# A minibinder against a RelE/ParE family toxin

The target was a type II toxin-antitoxin system RelE/ParE family toxin from Acidobacteriota.

Target sequence: MAGSGDPQEGFAAGFTPAGPQKVKRTGLRLSEAAAADIVEQADRYKEQSGPPLAKRWEKAVTSALLRVLENPRAGTICTFRRAELSGVRRVPVAGFRKHLIFYQFRGAEILVLRVLHGARDLESLR

Starting binder sequence: QKKKIVVINADDDDGLAELFRLILRDPVEDGVDEAEYTYRNKNFTLDATVQPRDSSSGGDVRITINYQPKQ

Computed backbone of the complex, before any changes:
């Protein structure tokens, strides 16, 4: 195998002066249905185990949404038969990994469609 | 036109989770056309706009994150 020791200079040689140069702007829209999904699940956890579990859920979902905002292409692409679900991605909620955030990422805009338990639920919903 | 404005400056996860809790649970008050929320830490500013559920926008939450340039 030939060594690939050629392109070590390009990035360092092209340095850019320090200072404020980029403001990255990513937009996220949380649909009414997705917001309701989050709140309803928080209420179910509160009923099951009390406010501490509900607060952990809310914090976990917040962190997952922030990660989607920071790297929208990281979600797993879903393969659904319905055409309106083309391009949907999913990410698990860390610490609540049976819960998945389903979203689309188009033109630097994120649309969060639902936050559901189990992937099959999305395709069967109307 | 009347807007509700909330600003949180914090460097911890609790402050951001509190902002999301406010966004998701607190209704926009009577007589207010929309609520604007800002969370700011040293790395980014997050802005959210919430409209009343009985508006034509249906209570959608729109969120933008802007990373702060290093100084």
């Amino acid at each position: 195998m030939a060594g690939s020791g050629d392109p070590q200079e390009g990035f360092a040689a092209g340095f850019t002066p320090a200072g404020p140069q980029k403001v990255k702007r990513t937009g996220l829209r949380l649909s009414e249905a997705a917001a309701a999904d989050i709140v309803e699940q928080a209420d179910r956890y509160k009923e099951q185990s009390g406010p501490p579990l509900a607060k952990r859920w809310e914090k976990a979902v917040t962190s997952a949404l922030l990660r989607v905002l920071e790297n929208p292409r990281a979600g797993t692409i879903c393969t659904f038969r319905r055409a309106e679900l083309s391009g949907v991605r999913r990410v698990p909620v860390a610490g609540f990994r049976k819960h998945l955030i389903f979203y689309q990422f188009r033109g630097a805009e994120i649309l969060v469609l639902r936050v559901l338990h189990g992937a099959r639920d999305l395709e069967s919903l109307r | 036109q009347k807007k509700k404005i909330v600003v949180i400056n914090a460097d911890d996860d609790d402050g951001l989770a509190e902002l999301f809790r406010l966004i998701l649970r607190d209704p926009v008050e009577d007589g207010v056309d929309e609520a604007e929320y800002t969370y700011r830490n040293k790395n980014f500013t997050l802005d959210a706009t919430v409209q009343p559920r009985d508006s034509s926008s249906g209570g959608d939450v729109r969120i933008t994150i802007n990373y702060q340039p290093k100084q």

All structures and effects on binding described here were predicted by computation, and none was measured in a laboratory.

## The binder's helix and its surroundings

The first candidate made the binder substitutions Leu16Val/Leu24Tyr, and predicted binding was weaker than for the starting design. Both positions lay in the first helix. Val16 kept the contact with target Thr62 and added Leu66, while Tyr24 held target Ile38 but exchanged Ala35 for Leu30 and Leu65. A bulky ring with a hydroxyl may have suited this nonpolar patch less well than leucine, although neither substitution was tested alone.

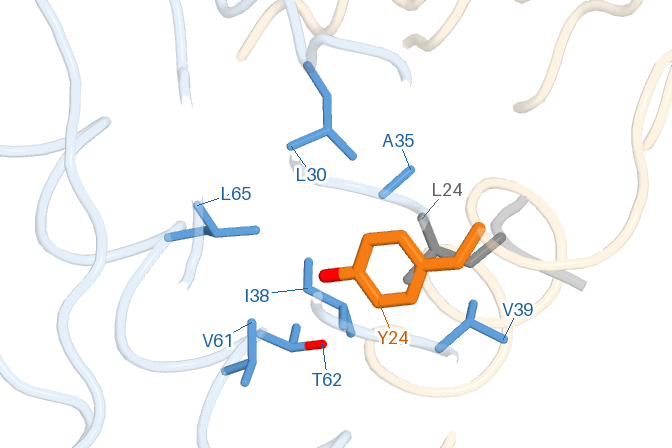
Leu24Tyr, with the old side chain in gray, the new one in orange and target residues, including Leu30, Ala35, Ile38 and Leu65, in blue. Throughout, dashed lines are the polar contacts of just the one model drawn; some don't hold up in repeat predictions, and the text doesn't count them.

Leu24Phe/Ile65Thr also ranked lower than the start. Phe24 added target Leu30 and Val39 to the leucine's contacts. In the binder's fourth strand, Ile65 had made a backbone hydrogen bond with target Thr26 and rested against Leu69, whereas threonine only grazed them. Looser strand pairing may have outweighed the broader contact of the helix.

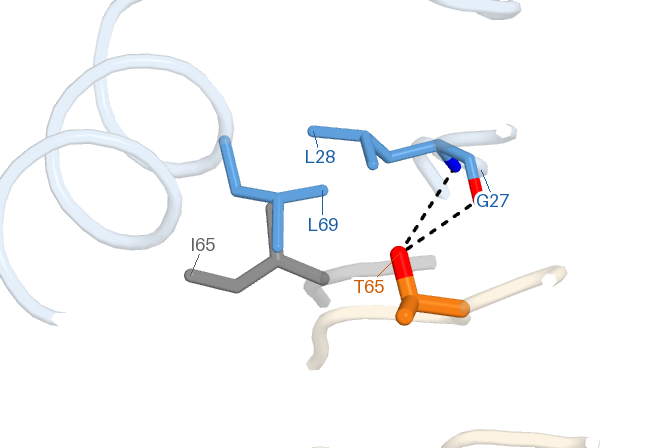
Ile65Thr near target Gly27, Leu28 and Leu69, with the old binder overlaid on the new pose.

Asp13Glu increased predicted affinity and became the best design so far. In a binder loop just before the helix, aspartate had no stable partner, and the longer glutamate only brushed target Ser63. Farther away, binder Ile63 and Tyr67 gained backbone hydrogen bonds with target Leu30 and Thr26, respectively, while Ile65 left target Leu69. The altered strand pairing may have helped, but the local contacts did not explain how it arose.

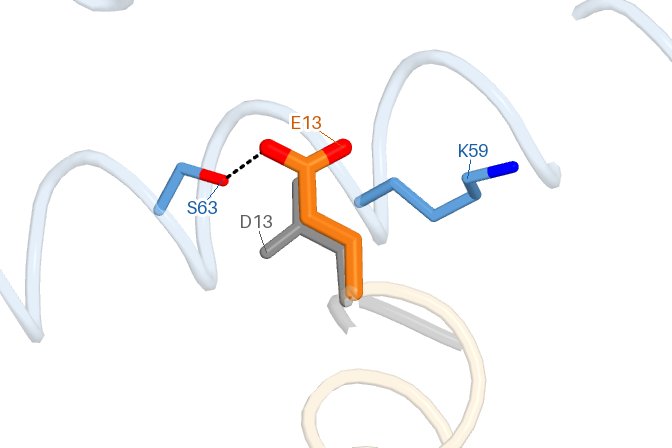
Asp13Glu near target Lys59 and Ser63, with the old binder overlaid on the new pose.

## The target surface from Thr62 to Glu70

Leu16Asn/Phe20Asp/Tyr67Phe brought a large predicted loss. Binder Leu16 and Phe20 had together covered target Thr62, Leu65 and Leu66, and Tyr67 had lain against Leu66, Leu69 and Glu70. The candidate could not be placed reliably on the target. Burying polar groups, especially a carboxylate, is costly, so the helix substitutions were plausible causes; the effect of removing the tyrosine hydroxyl remained unknown.

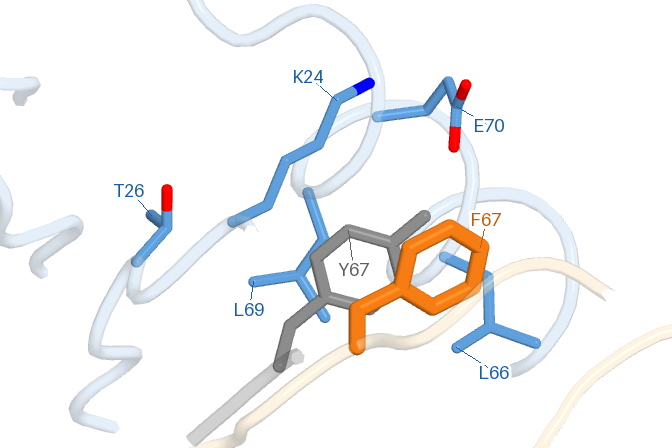
Tyr67Phe with target Thr26, Leu66, Leu69 and Glu70.

Predicted binding was also much weaker with Arg25Tyr/Phe44Leu/Tyr67Arg. On the binder helix, Tyr25 offered a hydrogen bond to target Glu58 in place of salt bridges to Asp43 and Glu58. In the third strand, Leu44 lost the phenylalanine's contact with target Leu66. Arg67 formed a salt bridge with target Glu70 but gave up Leu66, Leu69 and the backbone bond to Thr26, and neighboring strand bonds disappeared too. The new charge pair apparently could not repay these losses.

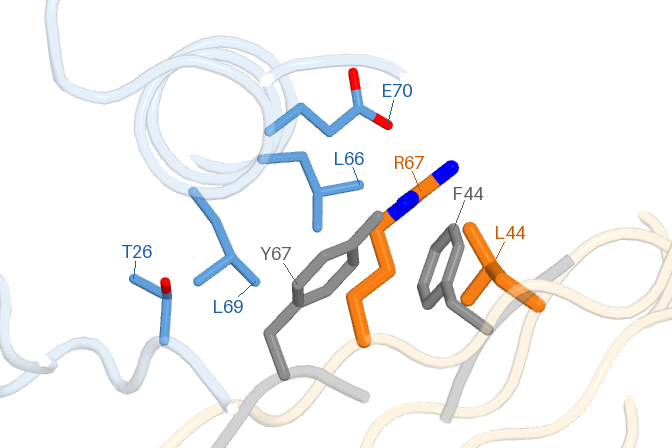
Tyr67Arg and Phe44Leu with target Thr26, Leu66, Leu69 and Glu70.

Asp60Trp/Tyr67His was computed to be unfavorable. In a binder loop, tryptophan removed a negative charge close to target Glu32 and spread over Leu30, Ser31, Leu111 and Leu113. His67, however, lost the backbone bond to target Thr26 and only skimmed Leu69 and Glu70. The binder shifted, and its Phe44 left target Leu66, suggesting that new packing at one end did not make up for loosening at the other.

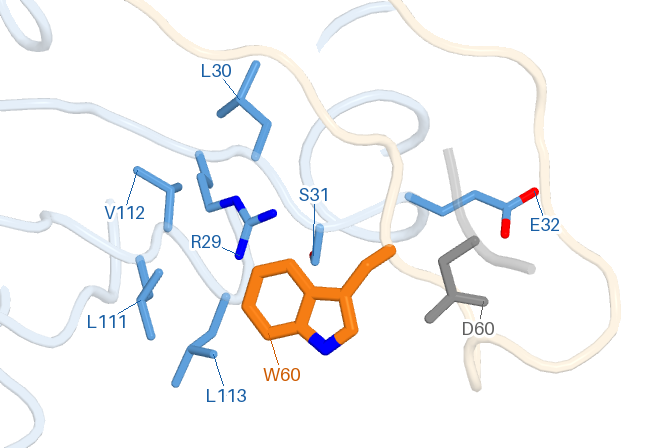
Asp60Trp near target Leu30, Ser31, Glu32, Leu111 and Leu113, with the old binder overlaid on the new pose.

## Salt bridges around the interface

Asp14Glu left predicted affinity about the same and was not kept. At the start of the binder helix, either acid formed a salt bridge with target Lys59. The flexible lysine probably accommodated both side-chain lengths.

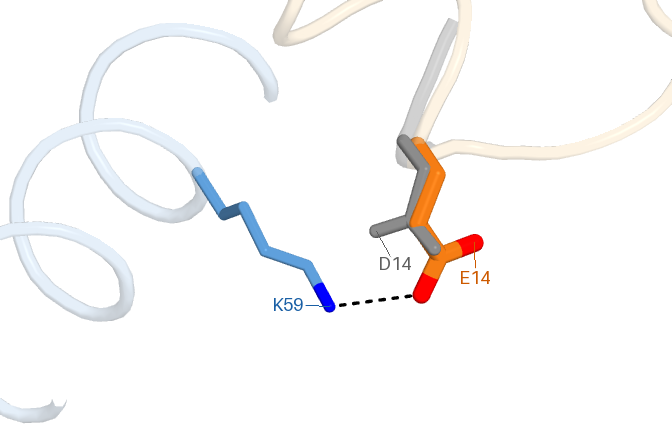
Asp14Glu beside target Lys59.

Arg53Phe ranked about level with the best design so far, which stayed unchanged. The binder loop lost its salt bridge to target Glu32, a residue the phenylalanine scarcely reached, while binder Asn66 gained a hydrogen bond to target Arg25. Either the bridge contributed little, as is common where water competes for charges, or the new bond offset its loss.

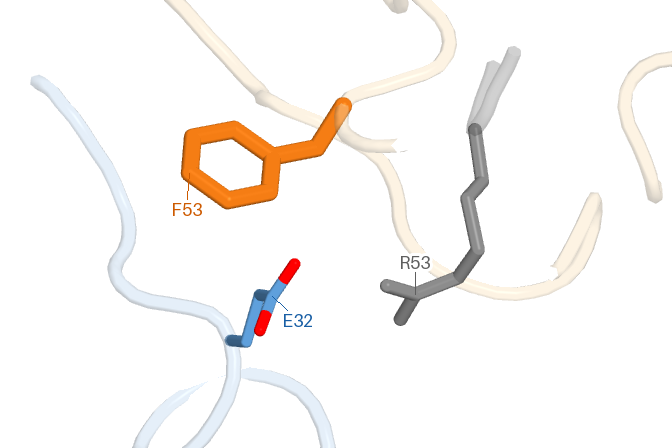
Arg53Phe beside target Glu32.

With Arg25Phe/Arg62Gln/Tyr67Ile, predicted affinity decreased sharply. Binder Phe25 touched target Val39 and Glu58 but could form no salt bridges. In the loop, Gln62 replaced a like-charge approach to target Arg29 with a hydrogen bond, seemingly a useful exchange. Yet the binder moved: Ile67 lay against target Phe15 and Pro17 and paired with the backbone of Lys24 instead of Thr26, while the helix lost contacts with target Ala35, Thr62 and Leu65.

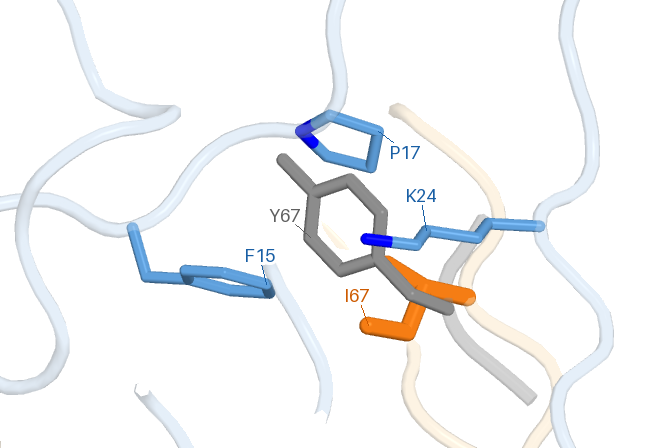
Tyr67Ile near target Phe15, Pro17 and Lys24, with the old binder overlaid on the new pose.

## Helix and sheet around target Leu66 and Leu69

Leu16Pro/Gln68Thr gave a predicted gain and was carried forward alongside Asp13Glu. Binder Pro16 kept target Leu66 but released Thr62. In the fourth strand, Gln68 had rested on target Arg25, whereas threonine made only glancing contact with it and Val23. These reduced contacts did not explain the gain. Proline is often tolerated in a helix's first turn and may have stiffened this one, but neither substitution was isolated.

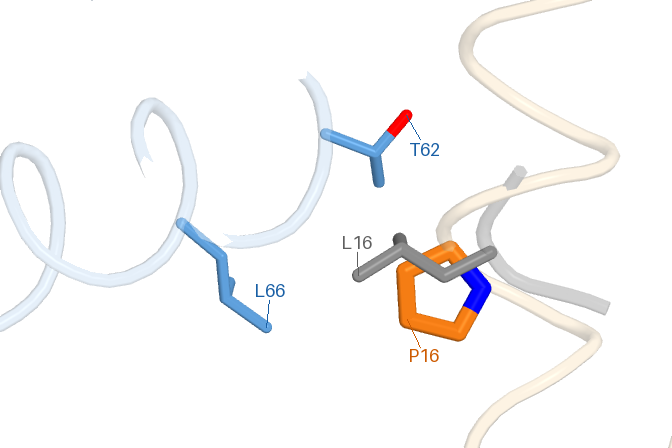
Leu16Pro with target Thr62 and Leu66.

Arg25Lys/Leu46Trp/Asn66Thr ranked far lower. Binder Lys25 bridged to target Asp43 but not Glu58, where arginine's broader charged group had engaged both. In the sheet, Trp46 still met target Leu66, and position 66 remained marginal. The binder shifted, parting its Pro16, Phe20 and Leu24 from target Leu66, Leu65 and Ala35, respectively. Either the bulky indole or the missing bridge could have unseated the helix.

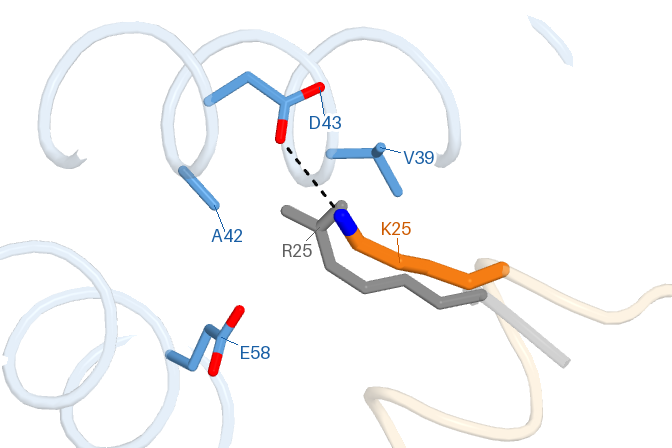
Arg25Lys with target Val39, Ala42, Asp43 and Glu58.

Predicted binding weakened with Asp60His/Tyr67Lys/Gln71Leu. His60 removed the binder's like charge near target Glu32, and terminal Leu71 lost a faint contact with target Val23. Lys67, like arginine earlier, formed a salt bridge with target Glu70 while losing Leu69 and the Thr26 backbone bond. Charge pairing again seemed a poor replacement for the tyrosine's fit.

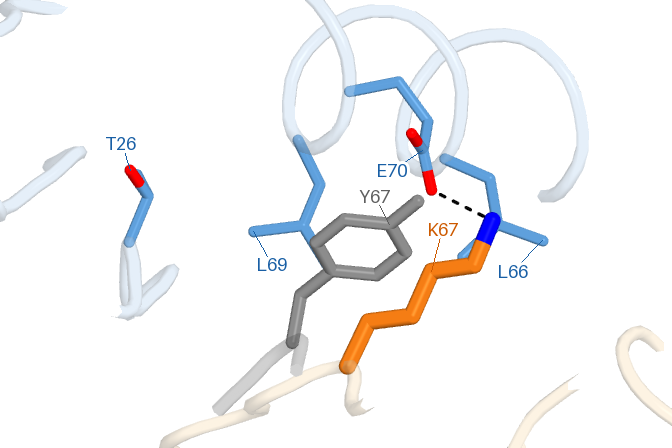
Tyr67Lys with target Thr26, Leu66, Leu69 and Glu70.

Arg53Ile/Tyr67Gln produced a predicted loss. Binder Ile53 gave up the salt bridge to target Glu32, and Gln67 retained target Leu69 but neither Glu70 nor the backbone bond to Thr26. Because Arg53Phe had removed the same bridge without evident cost, replacement of the tyrosine was the likelier cause.

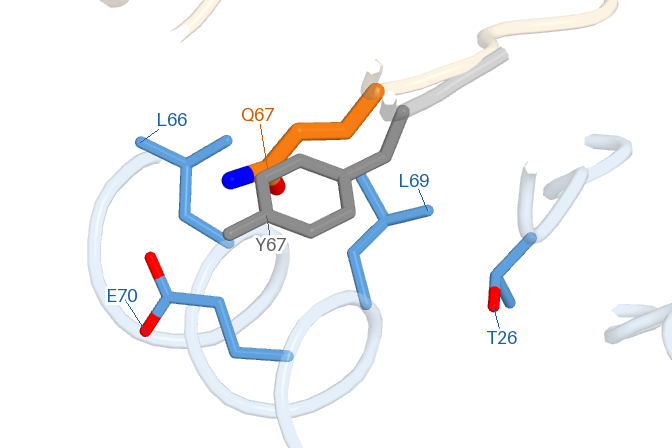
Tyr67Gln with target Thr26, Leu66, Leu69 and Glu70.

## The loop near target Arg29 and the face of the helix

Predicted binding was stronger with Leu19Phe/Arg21His/Val61Glu, which became the best design so far. On the binder helix, position 19 had no lasting target contact in either form, while His21 made a hydrogen bond to target Glu58 that arginine had lacked. In the loop, Val61 had touched target Glu32; Glu61 instead lay along Arg29, Leu30 and Leu111 and formed a salt bridge with Arg29. Binder Arg62 left that like charge for target Glu32. Better charge matching may have helped, although no substitution could be credited alone.

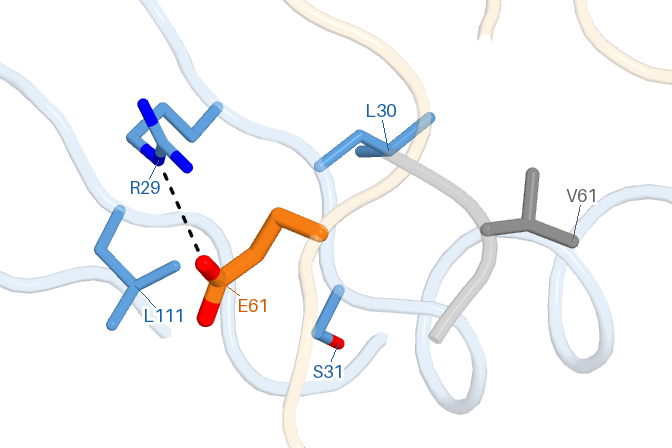
Val61Glu near target Arg29, Leu30 and Leu111, with the old binder overlaid on the new pose.

Ala17Pro/Phe44Lys/Pro69Glu was computed to be highly unfavorable. The original binder residues had contacted target Lys59, Leu66 and Lys24, respectively, and no dependable arrangement emerged for their replacements. A second proline, deeper in the helix, may have disrupted its backbone hydrogen bonds, and Lys44 put a charge where an aromatic ring had met a leucine.

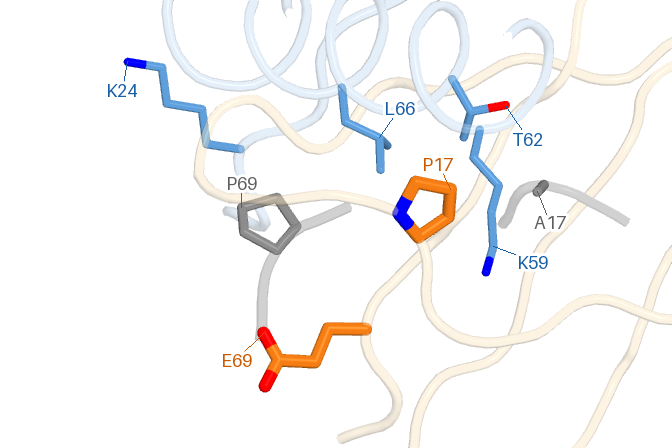
Ala17Pro and Pro69Glu near target Lys24, Lys59, Thr62 and Leu66, with the candidate overlaid on the earlier pose.

Glu61Arg made little difference to predicted binding, and glutamate was retained. Binder Arg61 turned from target Arg29 to Glu32, forming a salt bridge and a backbone hydrogen bond. Meanwhile, binder Arg62 lost its own bridge to Glu32 and again approached Arg29. The exchanges appeared to balance, implying that a negative charge at position 61 was not essential.

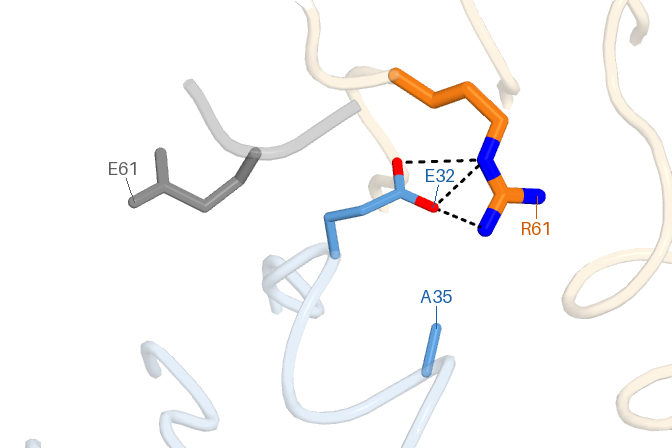
Glu61Arg near target Glu32 and Ala35, with the old binder overlaid on the new pose.

A large decrease in predicted affinity followed Phe20Ser/Asp60Lys/Glu61Thr. Binder Phe20 had covered target Thr62 and Leu65, Asp60 had hardly reached Glu32, and Glu61 had paired with Arg29. No trustworthy complex was obtained, as with the earlier candidate containing Phe20Asp. That parallel suggested the ring was an anchor, although other substitutions accompanied its removal both times.

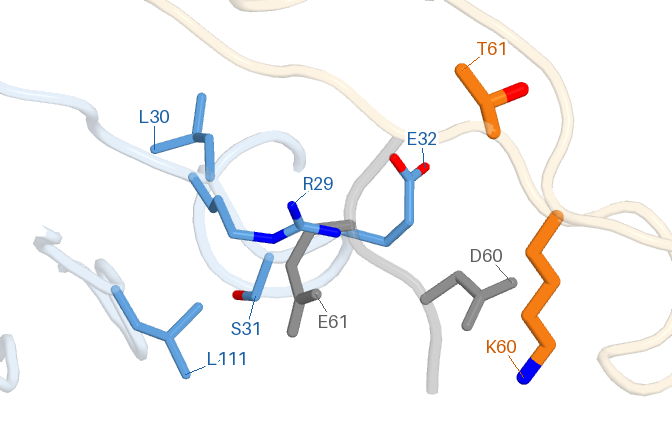
Glu61Thr and Asp60Lys near target Arg29, Leu30, Glu32 and Leu111, with the candidate overlaid on the earlier pose.

Asp14Ser/Leu46Met was computed to be roughly neutral and was not adopted. Binder Ser14 lost the salt bridge to target Lys59, while Met46 took over leucine's contact with target Leu66. Unless opposing effects cancelled, the bridge was dispensable and a nonpolar side chain of similar size sufficed at position 46.

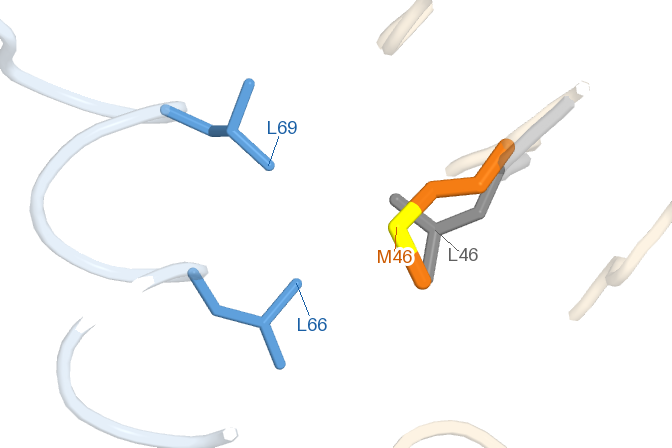
Leu46Met with target Leu66 and Leu69.

## The whole interface

The best design overall carried Asp13Glu/Leu16Pro/Leu19Phe/Arg21His/Val61Glu/Gln68Thr. It ranked far higher than the start, and its interface was predicted with confidence.

Final binder sequence: QKKKIVVINADDEDGPAEFFHLILRDPVEDGVDEAEYTYRNKNFTLDATVQPRDSSSGGDERITINYTPKQ

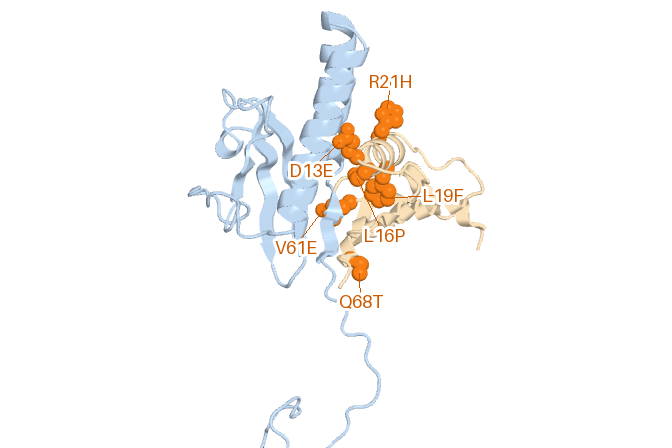
The final complex, with the target in pale blue, the binder in pale orange and side chains that differ from the start as orange spheres.

The predictions favored a binder strand paired with the target's backbone, with Ile63, Ile65 and Tyr67 bonded to target Leu30, Leu28 and Thr26, respectively. Beside it they favored a nonpolar face: aromatic Phe20 on target Thr62 and Leu65, aliphatic Leu24 on Ala35 and Ile38, and Pro16, Phe44 and a medium-sized residue at 46 around Leu66. Polar support came from binder His21 and Arg25 at target Glu58, and from long charged side chains at 61 and 62 near target Arg29 and Glu32. Glutamate was preferred to aspartate at binder position 13, whereas the salt bridges from 14 and 53 seemed optional.

The changes to avoid, inferred from combined substitutions, were polar residues at binder positions 20, 44 or 65, aromatic rings at 24, tryptophan at 46, proline at 17, and replacement of Arg25 or Tyr67. Added contacts gave no predicted gain when they came with poorer strand pairing or a displaced binder.